Fitting a nanobody to a charged helical surface of HypC

A helix rich in glutamate, lysine and arginine is an awkward thing to bind. Its side chains are flexible and well solvated, so a binder has to cover their hydrocarbon stems, and any nonpolar residues nearby, while leaving each charge with either water or a polar partner. That is the problem at this site on the hydrogenase isoenzymes formation protein HypC, from Pseudomonadota. The binder is a 118-residue nanobody, numbered sequentially along its chain rather than by an antibody scheme.

Target sequence: MCLAIPAKVVAIDELGENATVMLGEVKKEVSLALVDDVSVDDFVLIHVGYALNKVSEEEAEKTLRLFAQAGVTP

Starting nanobody: EVKLVESGGGLVQPGGSLRLSCAASGFTSDTNLMGWYRQTPGKQRDLVADIFKSGSTDYGDSVKGRFTISRDNTKNTVYLQMNSLKPEDTAVYYCAAFDYLIGLTIYWGQGTQVTVSS

Modelled complex:
Amino acid sequence: MCLAIPAKVVAIDELGENATVMLGEVKKEVSLALVDDVSVDDFVLIHVGYALNKVSEEEAEKTLRLFAQAGVTP
Amino acid sequence: EVKLVESGGGLVQPGGSLRLSCAASGFTSDTNLMGWYRQTPGKQRDLVADIFKSGSTDYGDSVKGRFTISRDNTKNTVYLQMNSLKPEDTAVYYCAAFDYLIGLTIYWGQGTQVTVSS
């Protein structure tokens, strides 16, 4: 399963190694080991506990709406 | 509680115009993505137009150039100006709102009928 889901970064730890992301109403912690230059309020694609890359807010919102239309919840 | 209140539907002649309105309430202060869909009997709801909080827009191919979506963020209200209406635009039009911060759910209005007929 290679489902990558956009999520908004709401916090980054002191060392910059992990971020807390918001996915719907749920917060998750993800590793930033595979991505550079992530800041709070950025949107990132997440997969298997990792942030893979940044995406725009508009792309993230459209993607999350498609998941909602299909009834897929993370 | 999220509520969407639609208005502006009705009967018009081909070539005519209508303006639909949708007021959203019950979201947090930042509804990010709103839009219009339409549905004819026996078919799924089709995207007509999207508008983001930023003002960026997307349109379905069949309405591009004829319909214009706009929003007033201070009223959390979205509008659909429909010009050069054709009989194939006849459908129930639904306002939709999506704000991923309050859930992964699309909120729908009750729909407003638009009929384009001689």

All structures here are computed, and each change in binding is a prediction model's assessment of that variant's interface, not a measurement.

In the starting model, the binder's CDR2 meets the charges: D50 pairs with target R65, D58 pairs with target K62, and S54 and S56 hydrogen-bond to target E58. CDR1 lies over target E61, while CDR3 covers the more nonpolar surface around target L64 and A68. Each trial is built on, and compared with, the best design so far, called the reference.

1. Y100K and T105V are made together in CDR3, where Y100 rests against target K8, F43 and L64 and T105 only grazes target A68. The modelled interface deteriorates, and the starting design remains the reference. The nanobody docks differently, with K100 just reaching target G24 and V105 making no lasting contact. Loss of the aromatic packing is a plausible cause, but the two substitutions cannot be separated.

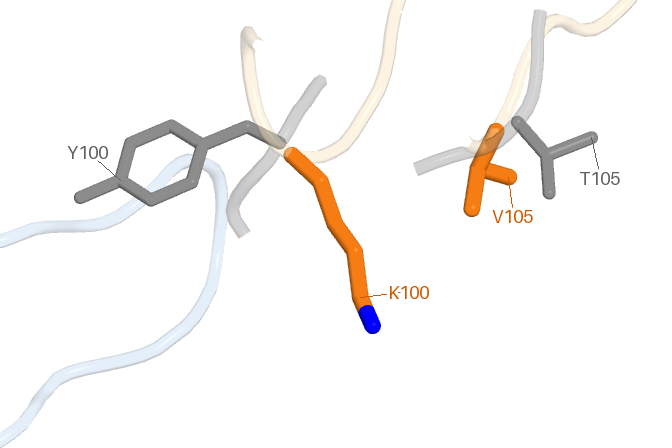
Y100K and T105V, with the earlier binder superposed on the new pose; old side chains are gray, new ones orange and target residues blue, though none is near enough to appear here. Dashes in these pictures mark polar contacts in a single prediction; only those that persist from model to model count as bonds in the text.

2. L33S puts a small hydroxyl-bearing side chain in place of the CDR1 leucine that lies across target E61 and R65. This is predicted to weaken binding greatly and is discarded. The variant cannot be placed reliably, so its contacts are unknown. Serine is probably too short and polar to cover the stems of these charged residues.

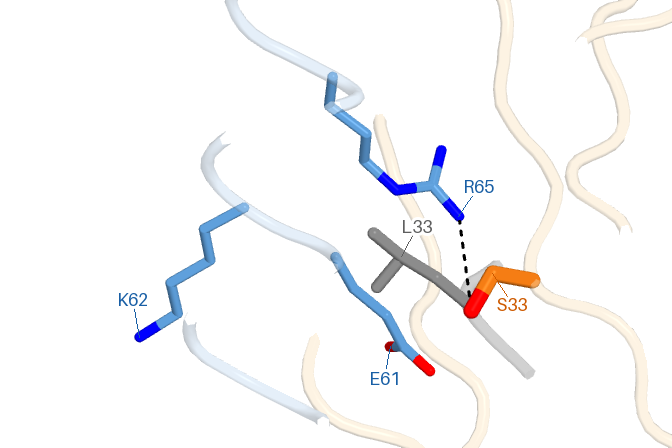
L33S beside target E61, K62 and R65.

3. I106W enlarges a CDR3 residue that sits against target R65, A68 and Q69. The substitution is predicted to be deleterious, so isoleucine stays. No dependable binding mode emerges. An indole may be too bulky for a position that already lies close to the helix.

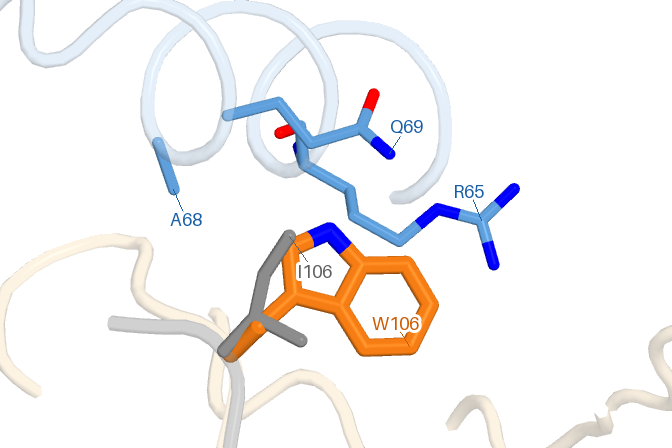
I106W, overlaid on the reference pose, with target R65, A68 and Q69.

4. F52D exchanges the CDR2 phenyl ring that leans on target E58 and K62 for a carboxylate. The modelled interface deteriorates sharply, and F52 is retained. The docking becomes uncertain. Aspartate could in principle pair with the lysine, but it gives up a broad packing surface and brings negative charge near target E58 and E61, and both probably count against it.

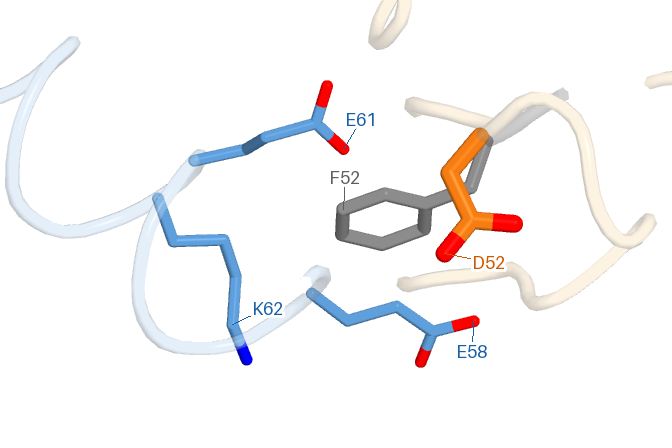
F52D, overlaid on the reference pose, with target E58, E61 and K62.

5. L33I swaps the leucine over target E61 and R65 for its isomer. It is predicted to be strongly deleterious and is dropped. There is no trustworthy pose to inspect, but alongside the serine result this suggests that hydrophobicity alone is insufficient. The position seems to need leucine's shape, with the branch farther from the backbone.

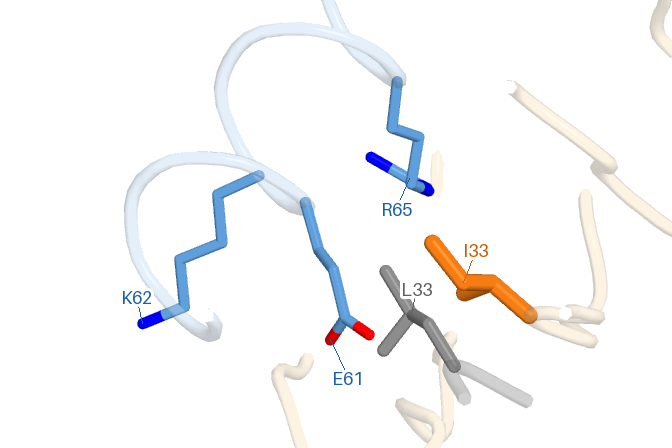
L33I beside target E61, K62 and R65.

6. L104W places an indole in CDR3 where leucine touches target G24, L64 and P74. The modelled interface improves, and this variant becomes the reference. W104 keeps target L64 and P74, leaves G24, and extends to I5, F67, V72 and T73; the binder's F98 also picks up target E61. The larger ring likely fills out a mostly nonpolar patch where the target's helix, a strand and the C-terminal tail meet.

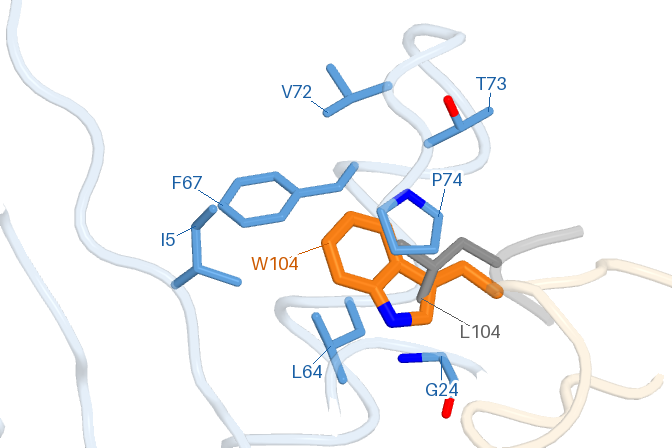
L104W among target I5, G24, L64, F67, V72, T73 and P74.

7. L101T and I102T make two CDR3 residues more polar. L101 only brushes target G24 and E25, and I102 only E25. Together they are predicted to strengthen binding, and both enter the reference. The threonines make the same glancing contacts, which therefore do not explain the gain. Smaller polar side chains may suit an exposed rim beside a glutamate, though neither substitution can be credited alone.

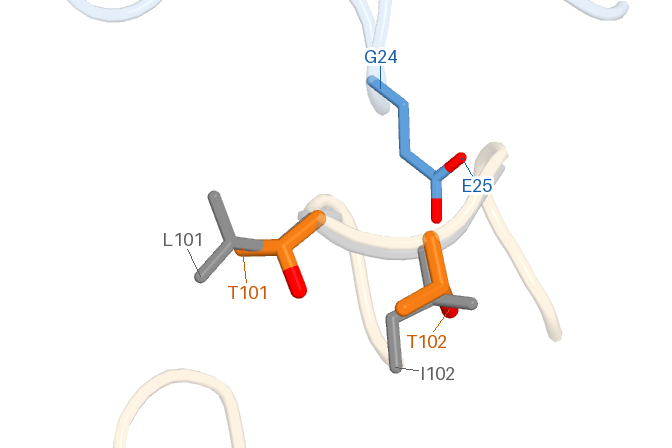
L101T and I102T near target G24 and E25.

8. F52H is combined with T101E. In the reference, F52 covers target E58, E61 and K62, while T101 skims target G24 and E25. The pair is predicted to weaken binding markedly, and neither is kept. H52 still lies on target E58 and hydrogen-bonds to E61 but loses K62, while E101 has only marginal contact with target K8, G24 and E25. The binder's N32 gains hydrogen bonds to target E57 and E61, whereas its L33 and Y100 come off that same E61, and Y100 loses a hydrogen bond to target E57. Disturbed packing around the histidine could be responsible, as could the added charge near target E25.

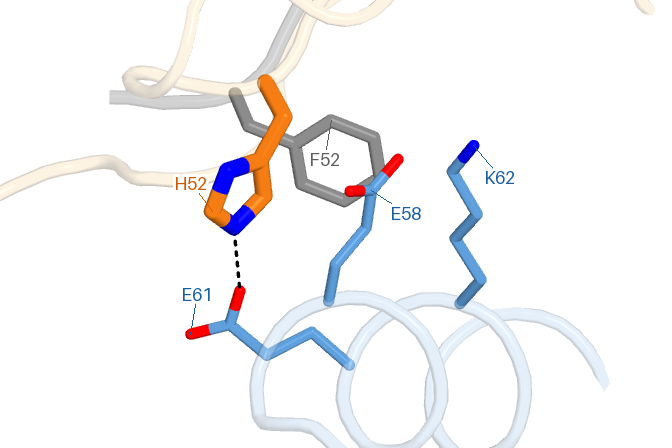
F52H with target E58, E61 and K62.

9. D30L removes a charge from a CDR1 position that has no persistent contact with the target. The change is predicted to be beneficial and joins the reference. L30 does not engage the target either, but nearby N32 recovers the hydrogen bond and packing with target E61 that it had in the starting model. The effect is presumably indirect, through the conformation of the loop or reduced repulsion from the target's glutamates.

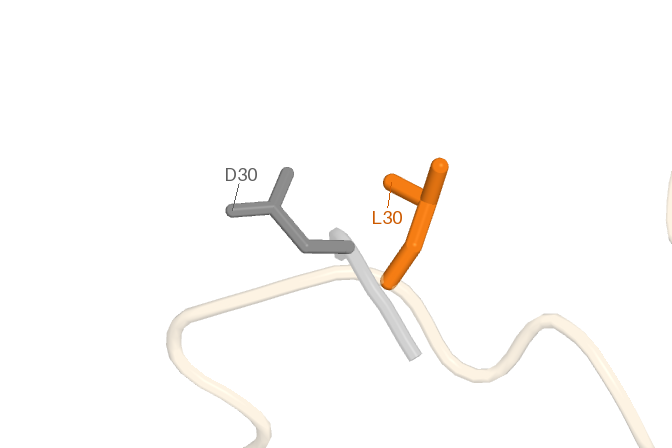
D30L, with no target residue close enough to be shown.

10. L33I is now made in the updated reference, where the leucine contacts target E61, K62 and R65. The modelled interface deteriorates severely, so leucine stays. I33 holds on to target E61 and R65 but misses K62, and the binder's F98 loses target E61. A large penalty in both backgrounds supports the idea that a β-branched side chain fits this closely packed region poorly.

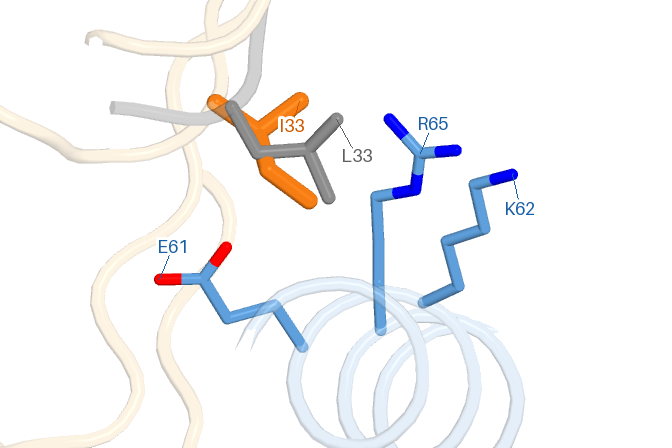
L33I in the updated reference, with target E61, K62 and R65.

11. W104L restores the original residue where tryptophan spans target I5, L64, F67, V72, T73 and P74. The reversal is predicted to weaken binding, and W104 is retained. Leucine settles against only target G24 and L64. The indole's wider coverage thus appears to matter even after the changes at binder positions 30, 101 and 102.

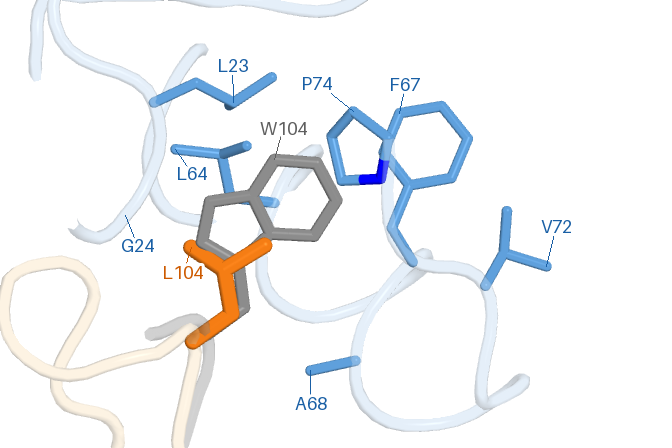
W104L among target L23, G24, L64, F67, A68, V72 and P74.

12. S54N and F98Y alter CDR2 and CDR3 at once. S54 hydrogen-bonds to target E58, and F98 nestles against target E61, L64 and R65. The combination is predicted to be highly deleterious and is set aside. No well-defined complex results. Asparagine might spoil the serine's hydrogen-bond geometry, or the tyrosine hydroxyl might lack room; this trial cannot distinguish the two.

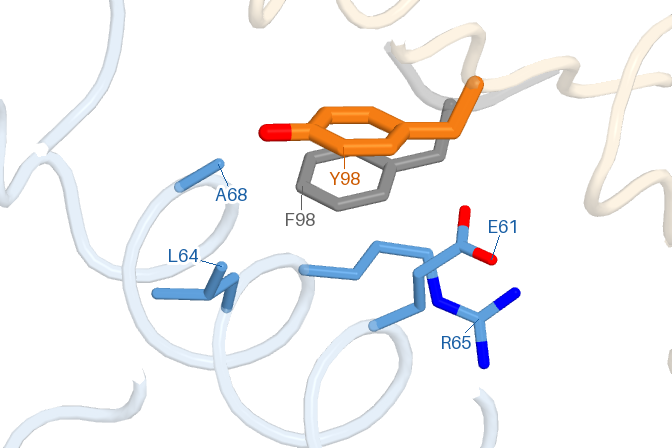
F98Y from the double variant, overlaid on the reference pose, with target E61, L64, R65 and A68.

13. F98W puts a larger aromatic at the position facing target E61, L64 and R65. The modelled interface deteriorates badly, leaving the reference unchanged. The nanobody finds no convincing orientation. F98 lies in the middle of the interface, where extra bulk would probably push the neighbouring binder residues off the helix.

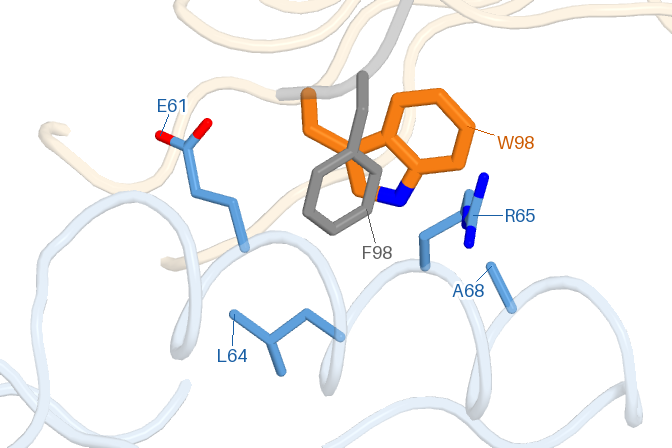
F98W with target E61, L64, R65 and A68.

14. Y100F removes the hydroxyl from a tyrosine that lies against target F43, E61 and L64 and hydrogen-bonds to target E57. This is predicted to weaken binding substantially, and tyrosine is kept. The nanobody adopts another pose, in which F100 retains only target L64. The hydroxyl may fix the ring's position on the target. The lysine-containing variant of trial 1 also changed pose, consistent with a need for both ring and hydroxyl.

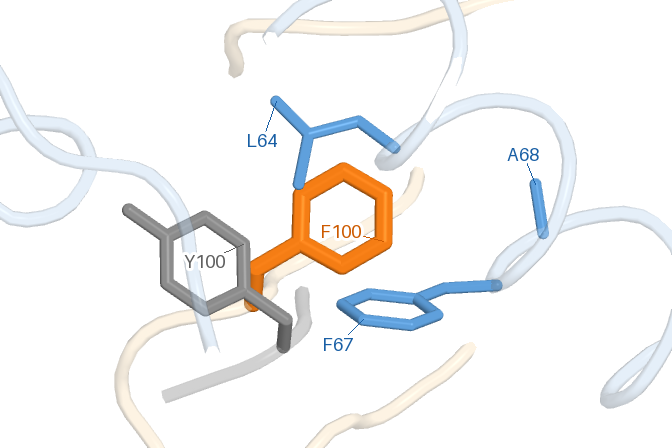
Y100F, with the earlier binder superposed on the new pose, near target L64, F67 and A68.

15. S56N lengthens a CDR2 side chain that hydrogen-bonds to target E58. The substitution is predicted to be about neutral, and the reference keeps serine. N56 preserves the hydrogen bond and adds some packing against the same glutamate. Either small donor seems adequate, and the extra contact brings no evident benefit.

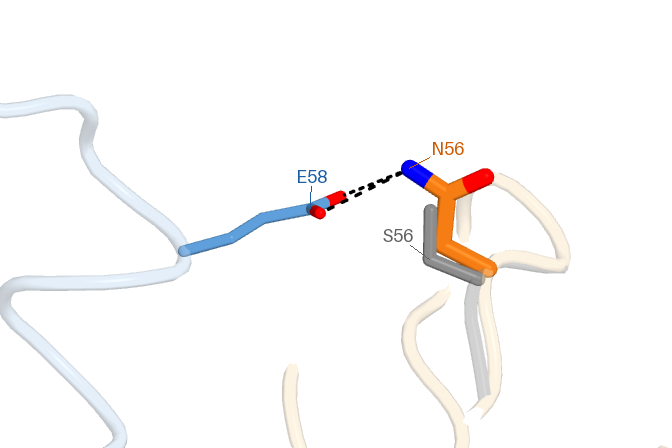
S56N beside target E58.

16. K53S is paired with F98Y. K53, in CDR2, has no stable target contact, whereas F98 bears on target E61, L64 and R65. The modelled interface deteriorates steeply, and both substitutions are dropped. The placement is too uncertain to assign contacts. Suspicion falls on F98Y, which is shared with trial 12, although it has a companion in each case.

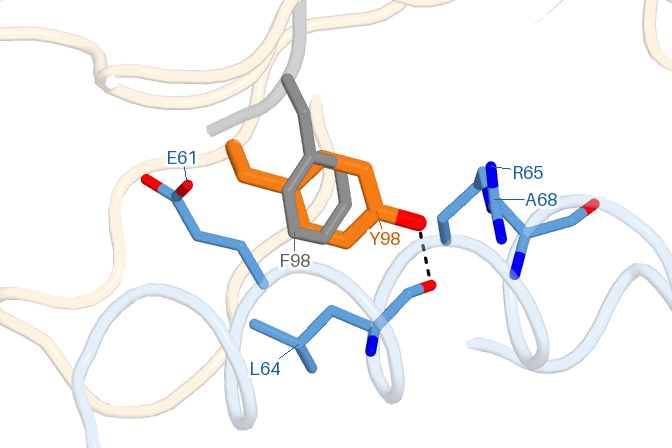
F98Y from the variant that also carries K53S, with target E61, L64, R65 and A68.

17. F98Y is made alone, adding only a hydroxyl to the ring against target E61, L64 and R65. It is predicted to be strongly deleterious, so F98 remains. Again there is no reliable pose. This substitution is enough to account for trials 12 and 16, which leaves the effects of S54N and K53S unknown. Taken with F98W, it suggests a snug site that accepts neither a larger ring nor a polar tip.

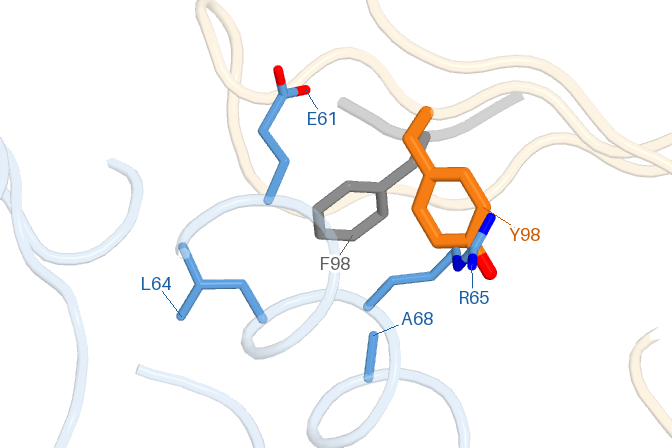
F98Y alone, overlaid on the reference pose, with target E61, L64, R65 and A68.

18. F52Y adds a hydroxyl to the CDR2 ring covering target E58, E61 and K62. It is predicted to weaken binding and is not adopted. Y52 touches the same residues, while the binder's N32 gains a hydrogen bond to target E57 and its L33 loses target K62. The contacts offer only a partial explanation, perhaps a small displacement of the neighbouring leucine. The penalty is milder than with aspartate or the histidine-containing pair, as one would expect if phenyl-like packing matters here.

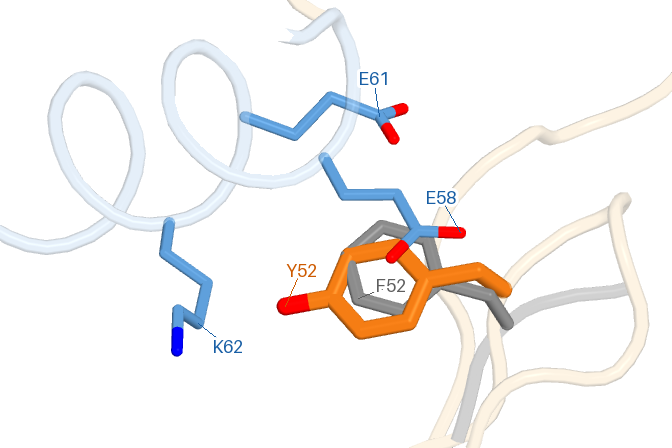
F52Y with target E58, E61 and K62.

The best design overall is the reference established in trial 9, carrying D30L, L101T, I102T and L104W. Its modelled interface is greatly improved over the start, and its pose is predicted with confidence.

Final nanobody: EVKLVESGGGLVQPGGSLRLSCAASGFTSLTNLMGWYRQTPGKQRDLVADIFKSGSTDYGDSVKGRFTISRDNTKNTVYLQMNSLKPEDTAVYYCAAFDYTTGWTIYWGQGTQVTVSS

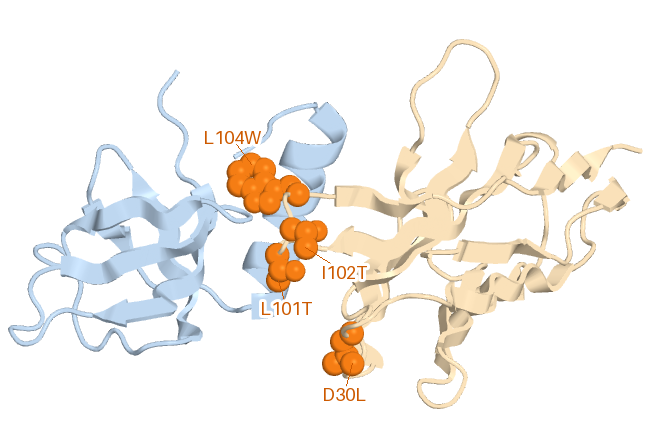
The final complex, with HypC pale blue, the nanobody pale orange and the side chains from D30L, L101T, I102T and L104W as orange spheres.

The predictions favor a binder that lays closely fitted nonpolar side chains over the stems of the target's charged helix. Binder L33, F52 and F98 do this across target E58, E61, K62, L64 and R65, and I106 continues toward target A68 and Q69. Position 100 prefers tyrosine, with its ring on target F43 and L64 and a hydrogen bond to target E57. Extra bulk pays at position 104, where tryptophan reaches the patch around target I5, F67 and V72.

Around this core, the models retain the salt bridges from binder D50 and D58 to target R65 and K62, and hydrogen bonds from binder N32 and Y37, though none of these residues is varied. Small donors at binder positions 54 and 56 serve target E58, with serine or asparagine acceptable at 56. At the binder's rim, the predictions favor the threonine pair at 101 and 102, and leucine over aspartate at 30. They argue against shortening or β-branching at 33, a charge or hydroxyl at 52, a hydroxyl or larger ring at 98, loss of the hydroxyl at 100, and tryptophan at 106. Over the middle of this helix, even conservative substitutions are predicted to be costly.